# Stepwise edits to a minibinder against NAD(P)H azoreductase

The target was NAD(P)H azoreductase, possibly a single domain of it.

Target sequence: MDKYLITGATGNIGMYVVEELLSLEKHVKLAVHDVKKAKEKFTDKENIELVKFDFLDDKTFEDALEGIKGIFLVRPPELEHPNKDMLPFLEAAKEKGVEKIVFVSLLGVEKNPIVPHRKIESMIKVLGIPYVFLRPSFFMQNLNTNHREEIRDRDELYIPAGKSKTSFIDTRDIARAAAISLIDEKYRNTAITLTGKRAIDYYEIAKTMSEMLERKIEYKNPSLLKFRKERIKRGTPKEFANVMSILYLTTKLGIAKDINYDLEKIIGREPISFRQYVIDHKNYWIK

Starting binder sequence: MDREEFVEFMSDLRELMPEDEFARMMEKYFGIEKEDFKKMTNEDLYDYFIEKAKVSLSAFFMGEF

A model of the two together, with the target as the first chain:
Amino acid sequence: MDKYLITGATGNIGMYVVEELLSLEKHVKLAVHDVKKAKEKFTDKENIELVKFDFLDDKTFEDALEGIKGIFLVRPPELEHPNKDMLPFLEAAKEKGVEKIVFVSLLGVEKNPIVPHRKIESMIKVLGIPYVFLRPSFFMQNLNTNHREEIRDRDELYIPAGKSKTSFIDTRDIARAAAISLIDEKYRNTAITLTGKRAIDYYEIAKTMSEMLERKIEYKNPSLLKFRKERIKRGTPKEFANVMSILYLTTKLGIAKDINYDLEKIIGREPISFRQYVIDHKNYWIK
Amino acid sequence: MDREEFVEFMSDLRELMPEDEFARMMEKYFGIEKEDFKKMTNEDLYDYFIEKAKVSLSAFFMGEF
Repeated sequence: MDKYLITGATGNIGMYVVEELLSLEKHVKLAVHDVKKAKEKFTDKENIELVKFDFLDDKTFEDALEGIKGIFLVRPPELEHPNKDMLPFLEAAKEKGVEKIVFVSLLGVEKNPIVPHRKIESMIKVLGIPYVFLRPSFFMQNLNTNHREEIRDRDELYIPAGKSKTSFIDTRDIARAAAISLIDEKYRNTAITLTGKRAIDYYEIAKTMSEMLERKIEYKNPSLLKFRKERIKRGTPKEFANVMSILYLTTKLGIAKDINYDLEKIIGREPISFRQYVIDHKNYWIK
Repeated sequence: MDREEFVEFMSDLRELMPEDEFARMMEKYFGIEKEDFKKMTNEDLYDYFIEKAKVSLSAFFMGEF
């Protein structure tokens, strides 16, 4: 009946959008690069369809868009030029009469006209496709991805954040907001900033993780330059280490701590706490 | 982080990579056009980031790298 196209279905948000839509008895079509590989994760699901998809290959667009009511859209990081890389797909979605795009944007994007996420927001608006832009804050899931190894293998949070506080959000809550936004007409043509309920520092993060993992996780708090050097030494590509360093620079400037309460209004419950996030993700940090 | 610490970090970071590479990174991830970046002192960058701090870009790279 109602079928939704999910881009980034194996990513930190998309995997949970699939779960949320299935729980609402919706049909999902998963836009994946490798259908065979994706079948290993999504076998035996009645309301799931897989389709070969690549933003850079317009021959994949027709099958992806067939029968689609709405789209959950994320930008792959490697697509640096959305006017070139993503516009053809957005044009195809407009031509097929897609009723809504829910796009995962960025907190604060409205003040920066040239970042990729702002350009994508602008293209969707100019094409006249109904939308919801979700502008989330800092993901809790960075700790079980970008920082997984240092926590699992070294019992440390090697993060150059000083005493700064960050308003963390769980990607499961973003996914619930996205699923509701796809279905509910109330949010049509709005942009919504999504934060968690509290801003916390990495001393509290270390304490909470130590309690829940039942071992001491130490917050190291290196300088930004020591952080960059150590990440490169541990095999992080230089470009990524540079980006992380500047990101944590902005955190140290105090720009990551703002809170709003729009998330809980949309999802109809309190946001997932950091403590609950750690409980639910313990297996990522077991040696 | 105060202004002096920021300026020192940016000065050190500029010495660790070619200017064209740094300018490309600033444009790609932080929205500063290459030609504008090339004209900016580290003090100008501090003011730019503080102005943008009212509307945070900190989630820019989270979760979908």

Every structure and every binding outcome below was computed by a model; none was measured.

1. The first mutant carried Leu13 to Asp. Leu13 lay in the binder's first helix, where it packed against Ile246 on a helix of the target. It seemed that this edit, when placed in the running best, was strongly unfavorable to predicted binding, and the running best stayed as it was. The model found no credible placement for the mutant, so no new contacts could be read. A likely reason is that Asp put a negative charge where an oily side chain had met the oily Ile246.

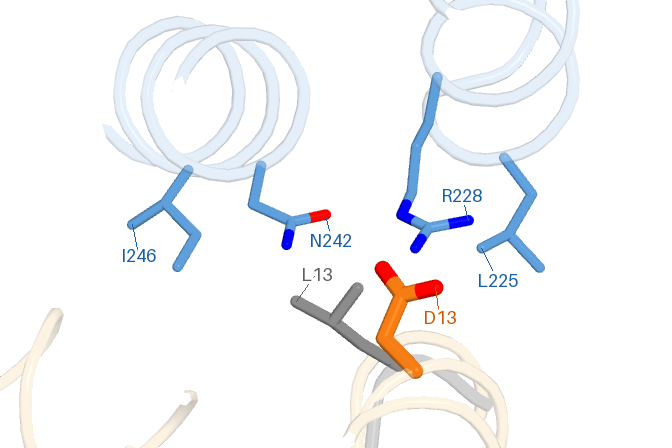
Leu13 to Asp, with the mutant laid onto the earlier design's pose: old side chain gray, new one orange, and target residues Leu225, Arg228, Asn242 and Ile246 blue. The close-ups each come from a single predicted structure, whose polar contacts are dashed; the description keeps to bonds found in a majority of the models.

2. The next mutant carried Arg3 to Lys, near the start of the first helix. Arg3 had no steady contact with the target. It was an edit whose predicted consequences for binding were negligible: binding held, and the running best was kept. Lys3 made no steady contact either. The swap preserved the positive charge at a position that did not touch the target, which probably explains the flat result.

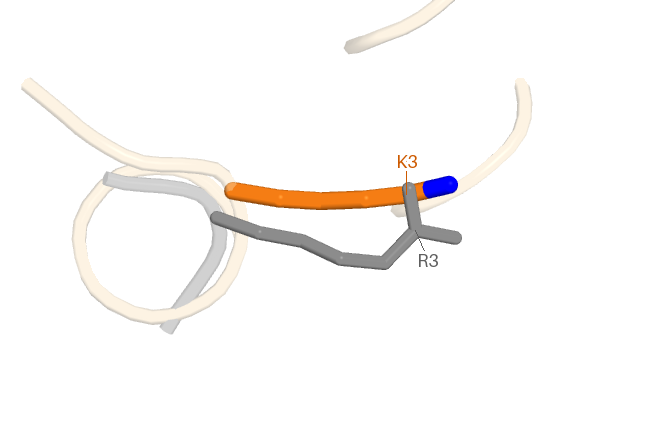
Arg3 to Lys, with no target residue close enough to be drawn.

3. This mutant carried Met25 to Ile, in the second helix. Met25 packed on the target's Asn242, Val243 and Ile246, all on one target helix. Scored against the target, the variant showed a predicted gain in affinity, and it became the running best. Ile25 packed on Glu239 and Val243 instead, giving up Asn242 and Ile246. The neighboring binder residue Arg24 gained a salt bridge with the target's Glu239. That pairing of opposite charges may account for the gain, since the contacts of residue 25 itself did not grow.

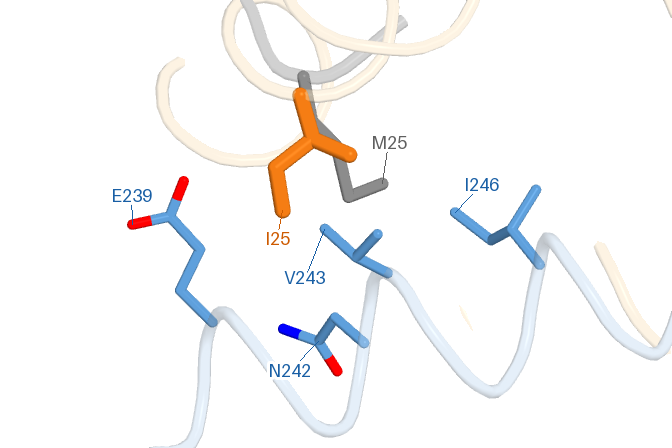
Met25 to Ile, with target residues Glu239, Asn242, Val243 and Ile246.

4. The edit here was Glu33 to Met, in a loop of the binder. Glu33 packed on Ile114, in a loop of the target. The edit left the modelled hold of the binder on the target, versus the running best, about as it was, and it was not carried forward. Met33 packed on the same Ile114. The oily side chain apparently found no additional partner there, which fits the lack of change.

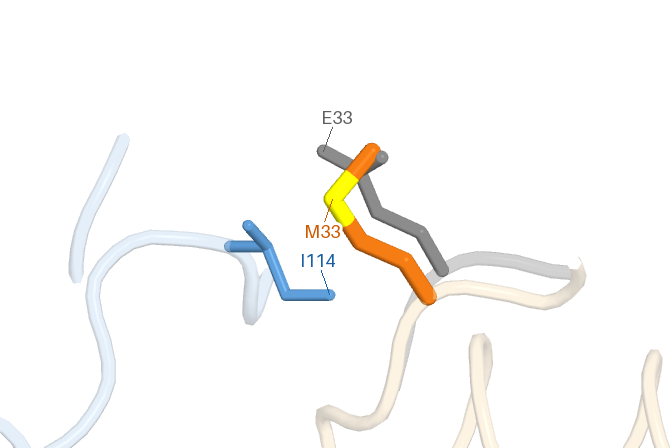
Glu33 to Met, with target residue Ile114.

5. This mutant carried Lys52 to Met, in the fourth helix. Lys52 only grazed the target's Lys111. It seemed that the edit, when placed in the running best, was unfavorable to predicted binding, and the running best was retained. Met52 made an equally slight contact, now with Asn112. The contacts do not explain the loss: a positive charge was removed from beside a positively charged target residue, which on charge alone would not be expected to hurt.

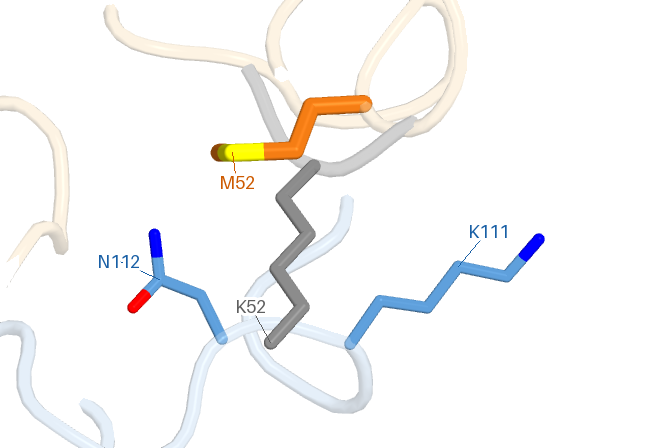
Lys52 to Met, with target residues Lys111 and Asn112.

6. The next edit was Ser56 to Asn, also in the fourth helix. Ser56 packed on Leu107, in a loop of the target, and shared a backbone-to-backbone hydrogen bond with it. It was an edit with little predicted consequence for binding: binding held, and the running best did not change. Asn56 had no steady contact, and the binder's Ser58 lost a hydrogen bond to the backbone of the target's Ser137. The contacts do not show what offset these losses.

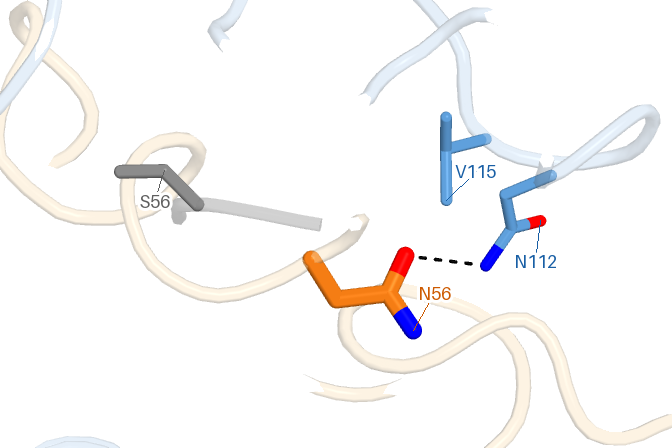
Ser56 to Asn, with the old binder laid onto the new pose and target residues Asn112 and Val115.

7. This mutant combined Leu16 to Gln, Glu21 to Gln and Met62 to Tyr. In the first helix, Leu16 packed on Arg228; in the second, Glu21 hydrogen-bonded to Asn242; in the fourth, Met62 packed on Phe139, Gln141 and Asn142. Scored against the target, the variant showed a large predicted loss in affinity, and the running best stood. Gln16 hydrogen-bonded to Arg228 and Gln21 packed on Glu239, but Tyr62 had no steady contact, and the binder's Phe61 lost its packing on Phe240. Lost oily packing around the fourth helix may have contributed, though the three edits cannot be separated.

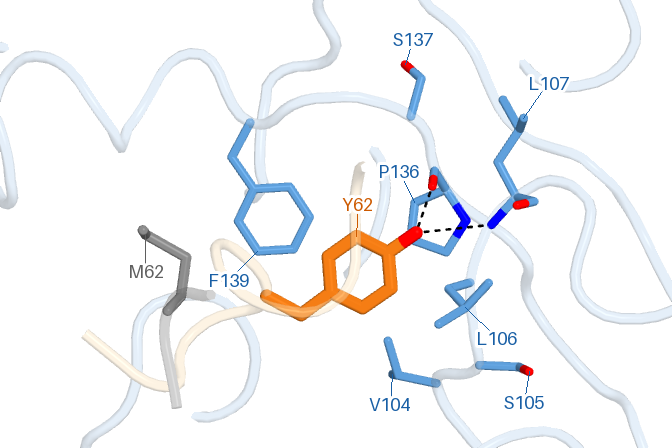
Met62 to Tyr, with the old binder laid onto the new pose and target residues Val104, Ser105, Leu106, Leu107, Pro136, Ser137 and Phe139.

8. Three edits were made together: Ile25 to Phe, Val55 to His and Phe65 to Tyr. Ile25 packed on Glu239 and Val243, Val55 in the fourth helix packed on Gly108, and Phe65 in the closing loop had no steady contact. Together they left the modelled hold of the binder on the target, versus the running best, much looser, and none was kept. Phe25 reached Asn242, Val243 and Ile246, Tyr65 packed on Phe240, and His55 touched nothing steadily. Lys28 gained a salt bridge with Glu239 and Phe30 gained Thr250, while Arg24 lost its salt bridge with Glu239 and both Leu13 and Met26 lost Ile246. The lost packing on Ile246 may have mattered, but no single edit can be blamed.

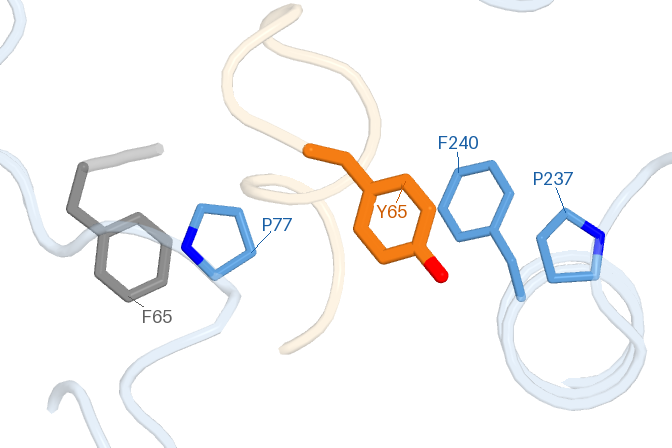
Phe65 to Tyr, with the old binder laid onto the new pose and target residues Pro77, Pro237 and Phe240.

9. This mutant carried Phe61 to Tyr, in the fourth helix. Phe61 packed on Phe240 and Leu247, both on a target helix. It seemed that the edit, when placed in the running best, was inconsequential for predicted binding, and the running best remained in place. Tyr61 made only slight contact with Phe240 and Met244. Tyr keeps the aromatic ring, which may be why the weaker packing cost so little.

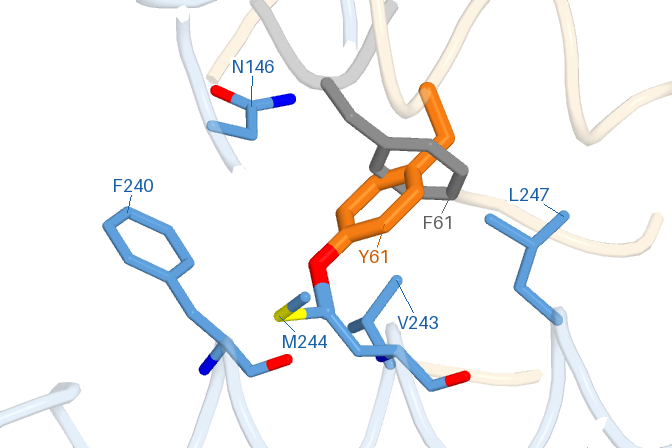
Phe61 to Tyr, with target residues Asn146, Phe240, Val243, Met244 and Leu247.

10. The edit was Gly31 to Phe, in the loop after the second helix. Gly31 made slight contact with Asn112, Ile114 and Val115 in a target loop. It was an edit with large predicted consequences for binding: binding improved greatly, and the mutant became the running best. Phe31 packed on Ile114, Val115 and Pro116. Elsewhere, Glu51 gained a salt bridge with Lys111 and Met10 gained packing on Leu249, while Lys28 lost its contacts with Glu80, Glu33 lost Ile114, and Glu21 came near the like-charged Glu239. The probable reason is that a large oily ring covered an oily patch that glycine, with no side chain, had left open.

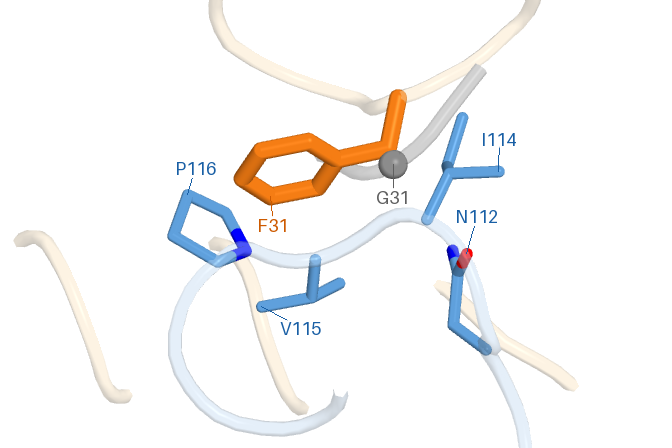
Gly31 to Phe, with target residues Asn112, Ile114, Val115 and Pro116.

11. This mutant combined Met1 to Ser, Phe61 to Tyr and Met62 to Gln. Met1 packed on Leu249, Lys252 and Leu253 and shared a backbone-to-backbone hydrogen bond with Lys252. Phe61 now packed on Phe138, Asn142 and Phe168, and Met62 on Val104, Leu106, Pro136 and Phe139. Scored against the target, the variant showed a predicted gain in affinity and became the running best. Ser1 had no steady contact, but Asp2 packed on Leu253, Glu5 formed a salt bridge with Lys252, and Phe9 gained Ser245. Tyr61 packed on Phe138, Phe139 and Asn142; Gln62 packed on Leu106 and Phe139 and hydrogen-bonded to the backbone of Ser105. Glu21 no longer sat near Glu239, while Ile25 lost Val243 and Met26 lost Ile246. The new polar contacts may have helped, but the gain belongs to the set.

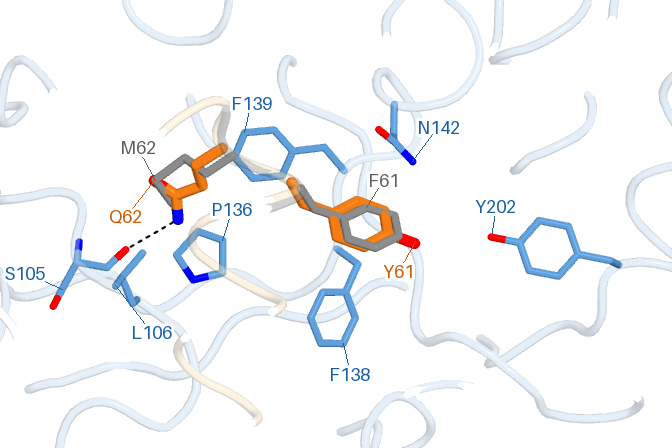
Phe61 to Tyr and Met62 to Gln, with target residues Ser105, Leu106, Pro136, Phe138, Phe139, Asn142 and Tyr202.

12. The next edit was Ala53 to Val, in the fourth helix. Ala53 lightly touched Thr250 and Ile255. The edit left the modelled hold of the binder on the target, versus the running best, about as it was, and was not adopted. Val53 packed more fully on both residues, Ile50 gained Ile255, and Phe65 gained Val243 and Phe240. Why this added packing brought no predicted benefit is not clear from the contacts.

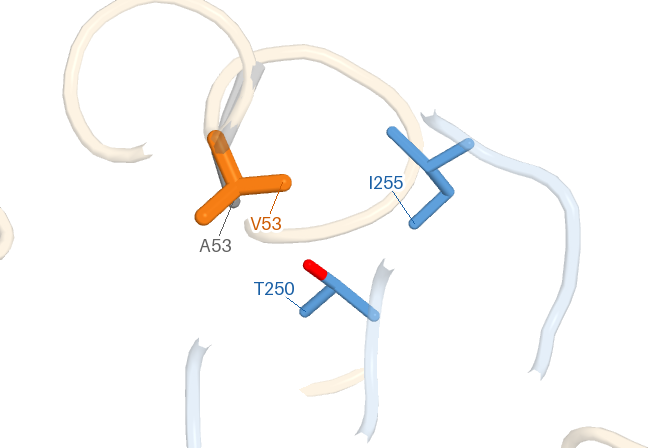
Ala53 to Val, with target residues Thr250 and Ile255.

13. This mutant carried Tyr29 to Leu, in the second helix. Tyr29 hydrogen-bonded to Glu239 and packed on Glu239 and Val243. It seemed that the edit, when placed in the running best, was unfavorable to predicted binding, and the running best was unchanged. Leu29 kept only Val243. Glu21 gained a hydrogen bond to Asn242, Lys28 a salt bridge with Glu80, and Ile25 packing on Val243, while Ile25 lost Glu239 and Met10 lost Ile246. Leu cannot hydrogen-bond through its side chain, so the lost bond to Glu239 is a plausible cause.

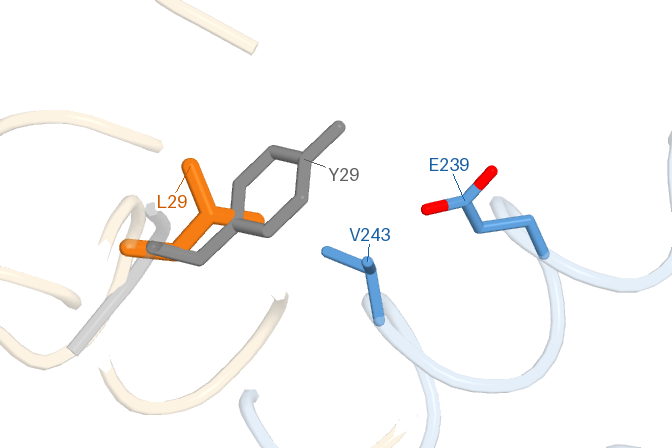
Tyr29 to Leu, with target residues Glu239 and Val243.

14. Three edits were combined: Leu13 to Tyr, Lys52 to Glu and Phe60 to Met. Leu13 packed on Ile246, Lys52 grazed Lys111 and Asn112, and Phe60 in the fourth helix packed on Asn146, Phe240, Met244 and Leu247. It was a set with adverse predicted consequences: binding worsened, and the running best was kept. Tyr13 packed on Leu225, Arg228, Asn242, Ser245 and Ile246 and hydrogen-bonded to Asn242, including its backbone. Glu52 packed on Lys111, but Met60 kept only Leu247. Tyr46 and Ile50 gained Leu253 and Ala53 gained Thr250, while Phe6 lost Leu253 and Phe9 lost Ser245 and Ile246. The reduced oily packing of Met60 and Phe9 may have outweighed the gains, but the edits were not isolated.

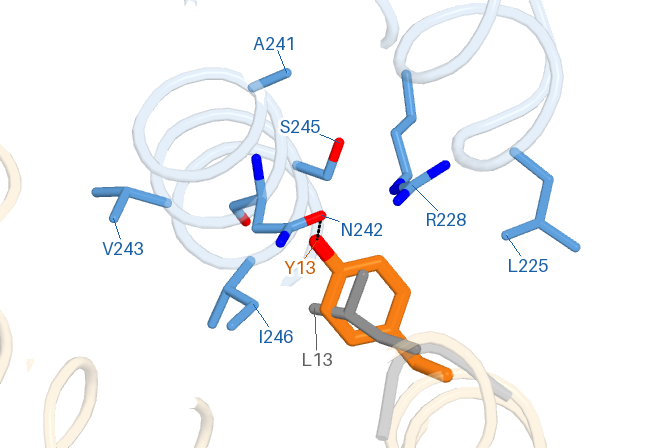
Leu13 to Tyr, with target residues Leu225, Arg228, Ala241, Asn242, Val243, Ser245 and Ile246.

15. This mutant combined Phe30 to Leu, Glu33 to Phe and Phe49 to Tyr. Phe30 in the second helix packed on Val243, Ile246 and Leu247, Glu33 on Ile114, and Phe49 in the fourth helix on Ile246 and Thr250. Scored against the target, the variant showed a large predicted loss in affinity, and it was set aside. Leu30 kept only Ile246, Phe33 stayed on Ile114, and Tyr49 packed on Thr250 and Leu253. Met10 lost Ile246 and Leu249, and Tyr48 lost its hydrogen bond to Asn112. Thinner packing around Ile246 is a likely contributor, with the share of each edit unknown.

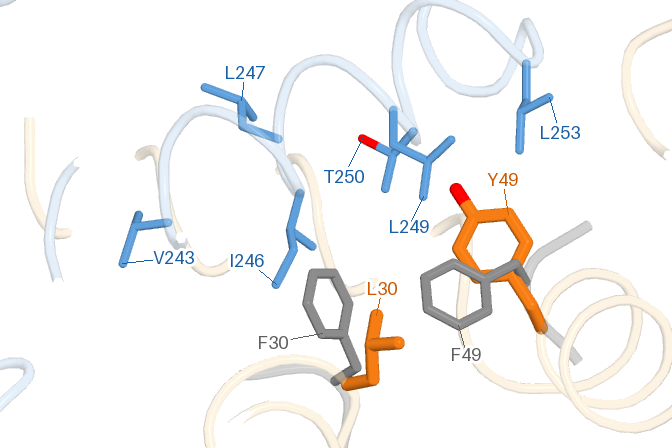
Phe49 to Tyr and Phe30 to Leu, with target residues Val243, Ile246, Leu247, Leu249, Thr250 and Leu253.

16. The edits were Met10 to Ile, Ile50 to Met and Val55 to Lys. Met10 in the first helix packed on Ile246 and Leu249, Ile50 grazed Ile255, and Val55 packed on Leu106, Gly108, Val109 and Val115. Together they left the modelled hold of the binder on the target, versus the running best, much looser, and the running best stood. Ile10 barely reached Leu249, Met50 packed on Leu253 and Ile255, and Lys55 packed on Leu107 and Asp258 and formed a salt bridge with Asp258. Leu57 gained Thr250 and Ile255, and Ser58 gained Phe138. Phe9 lost Ile246, Tyr48 its hydrogen bond to Asn112, and Glu51 its salt bridge with Lys111. The new charge pair may not have repaid the lost oily contacts, though the edits cannot be separated.

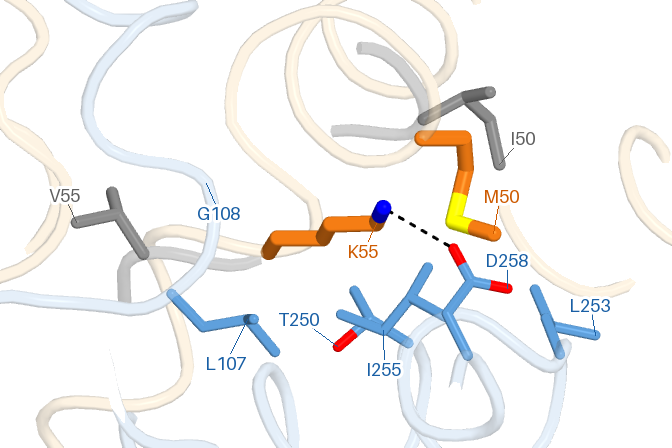
Val55 to Lys and Ile50 to Met, with the old binder laid onto the new pose and target residues Leu107, Gly108, Thr250, Leu253, Ile255 and Asp258.

The best design overall was the mutant from paragraph 11, which carried Met25 to Ile, Gly31 to Phe, Met1 to Ser, Phe61 to Tyr and Met62 to Gln. Its predicted binding was far better than that of the starting design.

Final binder sequence: SDREEFVEFMSDLRELMPEDEFARIMEKYFFIEKEDFKKMTNEDLYDYFIEKAKVSLSAFYQGEF

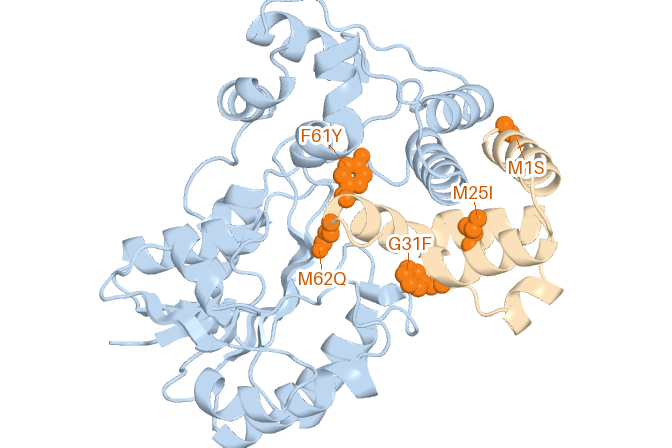
The whole final complex, with the target pale blue, the binder pale orange, and the side chains that differ from the start shown as orange spheres.

**What this target wants from a binder**

The predictions favored an oily first helix, with Phe6, Phe9, Met10 and Leu13 lying against the target's Ile246, Leu249 and Leu253. Position 13 should stay oily: Asp alone was strongly unfavorable, and Tyr appeared in a losing set. Phe30, Phe49 and Phe60 extended this packing, and sets that replaced them lost, though no single replacement was isolated.

The clearest single gain came from a large aromatic side chain at position 31, against Ile114, Val115 and Pro116. At position 25, Ile was favored over Met, while Phe was tried only in a losing set. Position 29 favored Tyr over Leu, consistent with a need for both packing and a hydrogen bond to Glu239. Val55 suited the pocket around Leu106, Gly108, Val109 and Val115; His and Lys there both appeared in losing sets.

At the edge, Gln62 belonged to a winning set and Tyr62 to a losing one. Phe and Tyr were nearly equivalent at position 61 when tested alone. Lys52 was favored over Met for reasons the contacts leave open. Positions 3, 33, 53 and 56 tolerated the single edits tried.

The final model also paired Glu5 with Lys252, Arg24 with Glu239, Glu51 with Lys111, Lys54 with Asp258 and Glu64 with Arg75. Keeping these opposite charges matched seems prudent, although none was tested directly. What the predictions advise most strongly against is placing a charge in the oily center, or trading away its packing for new contacts at the rim.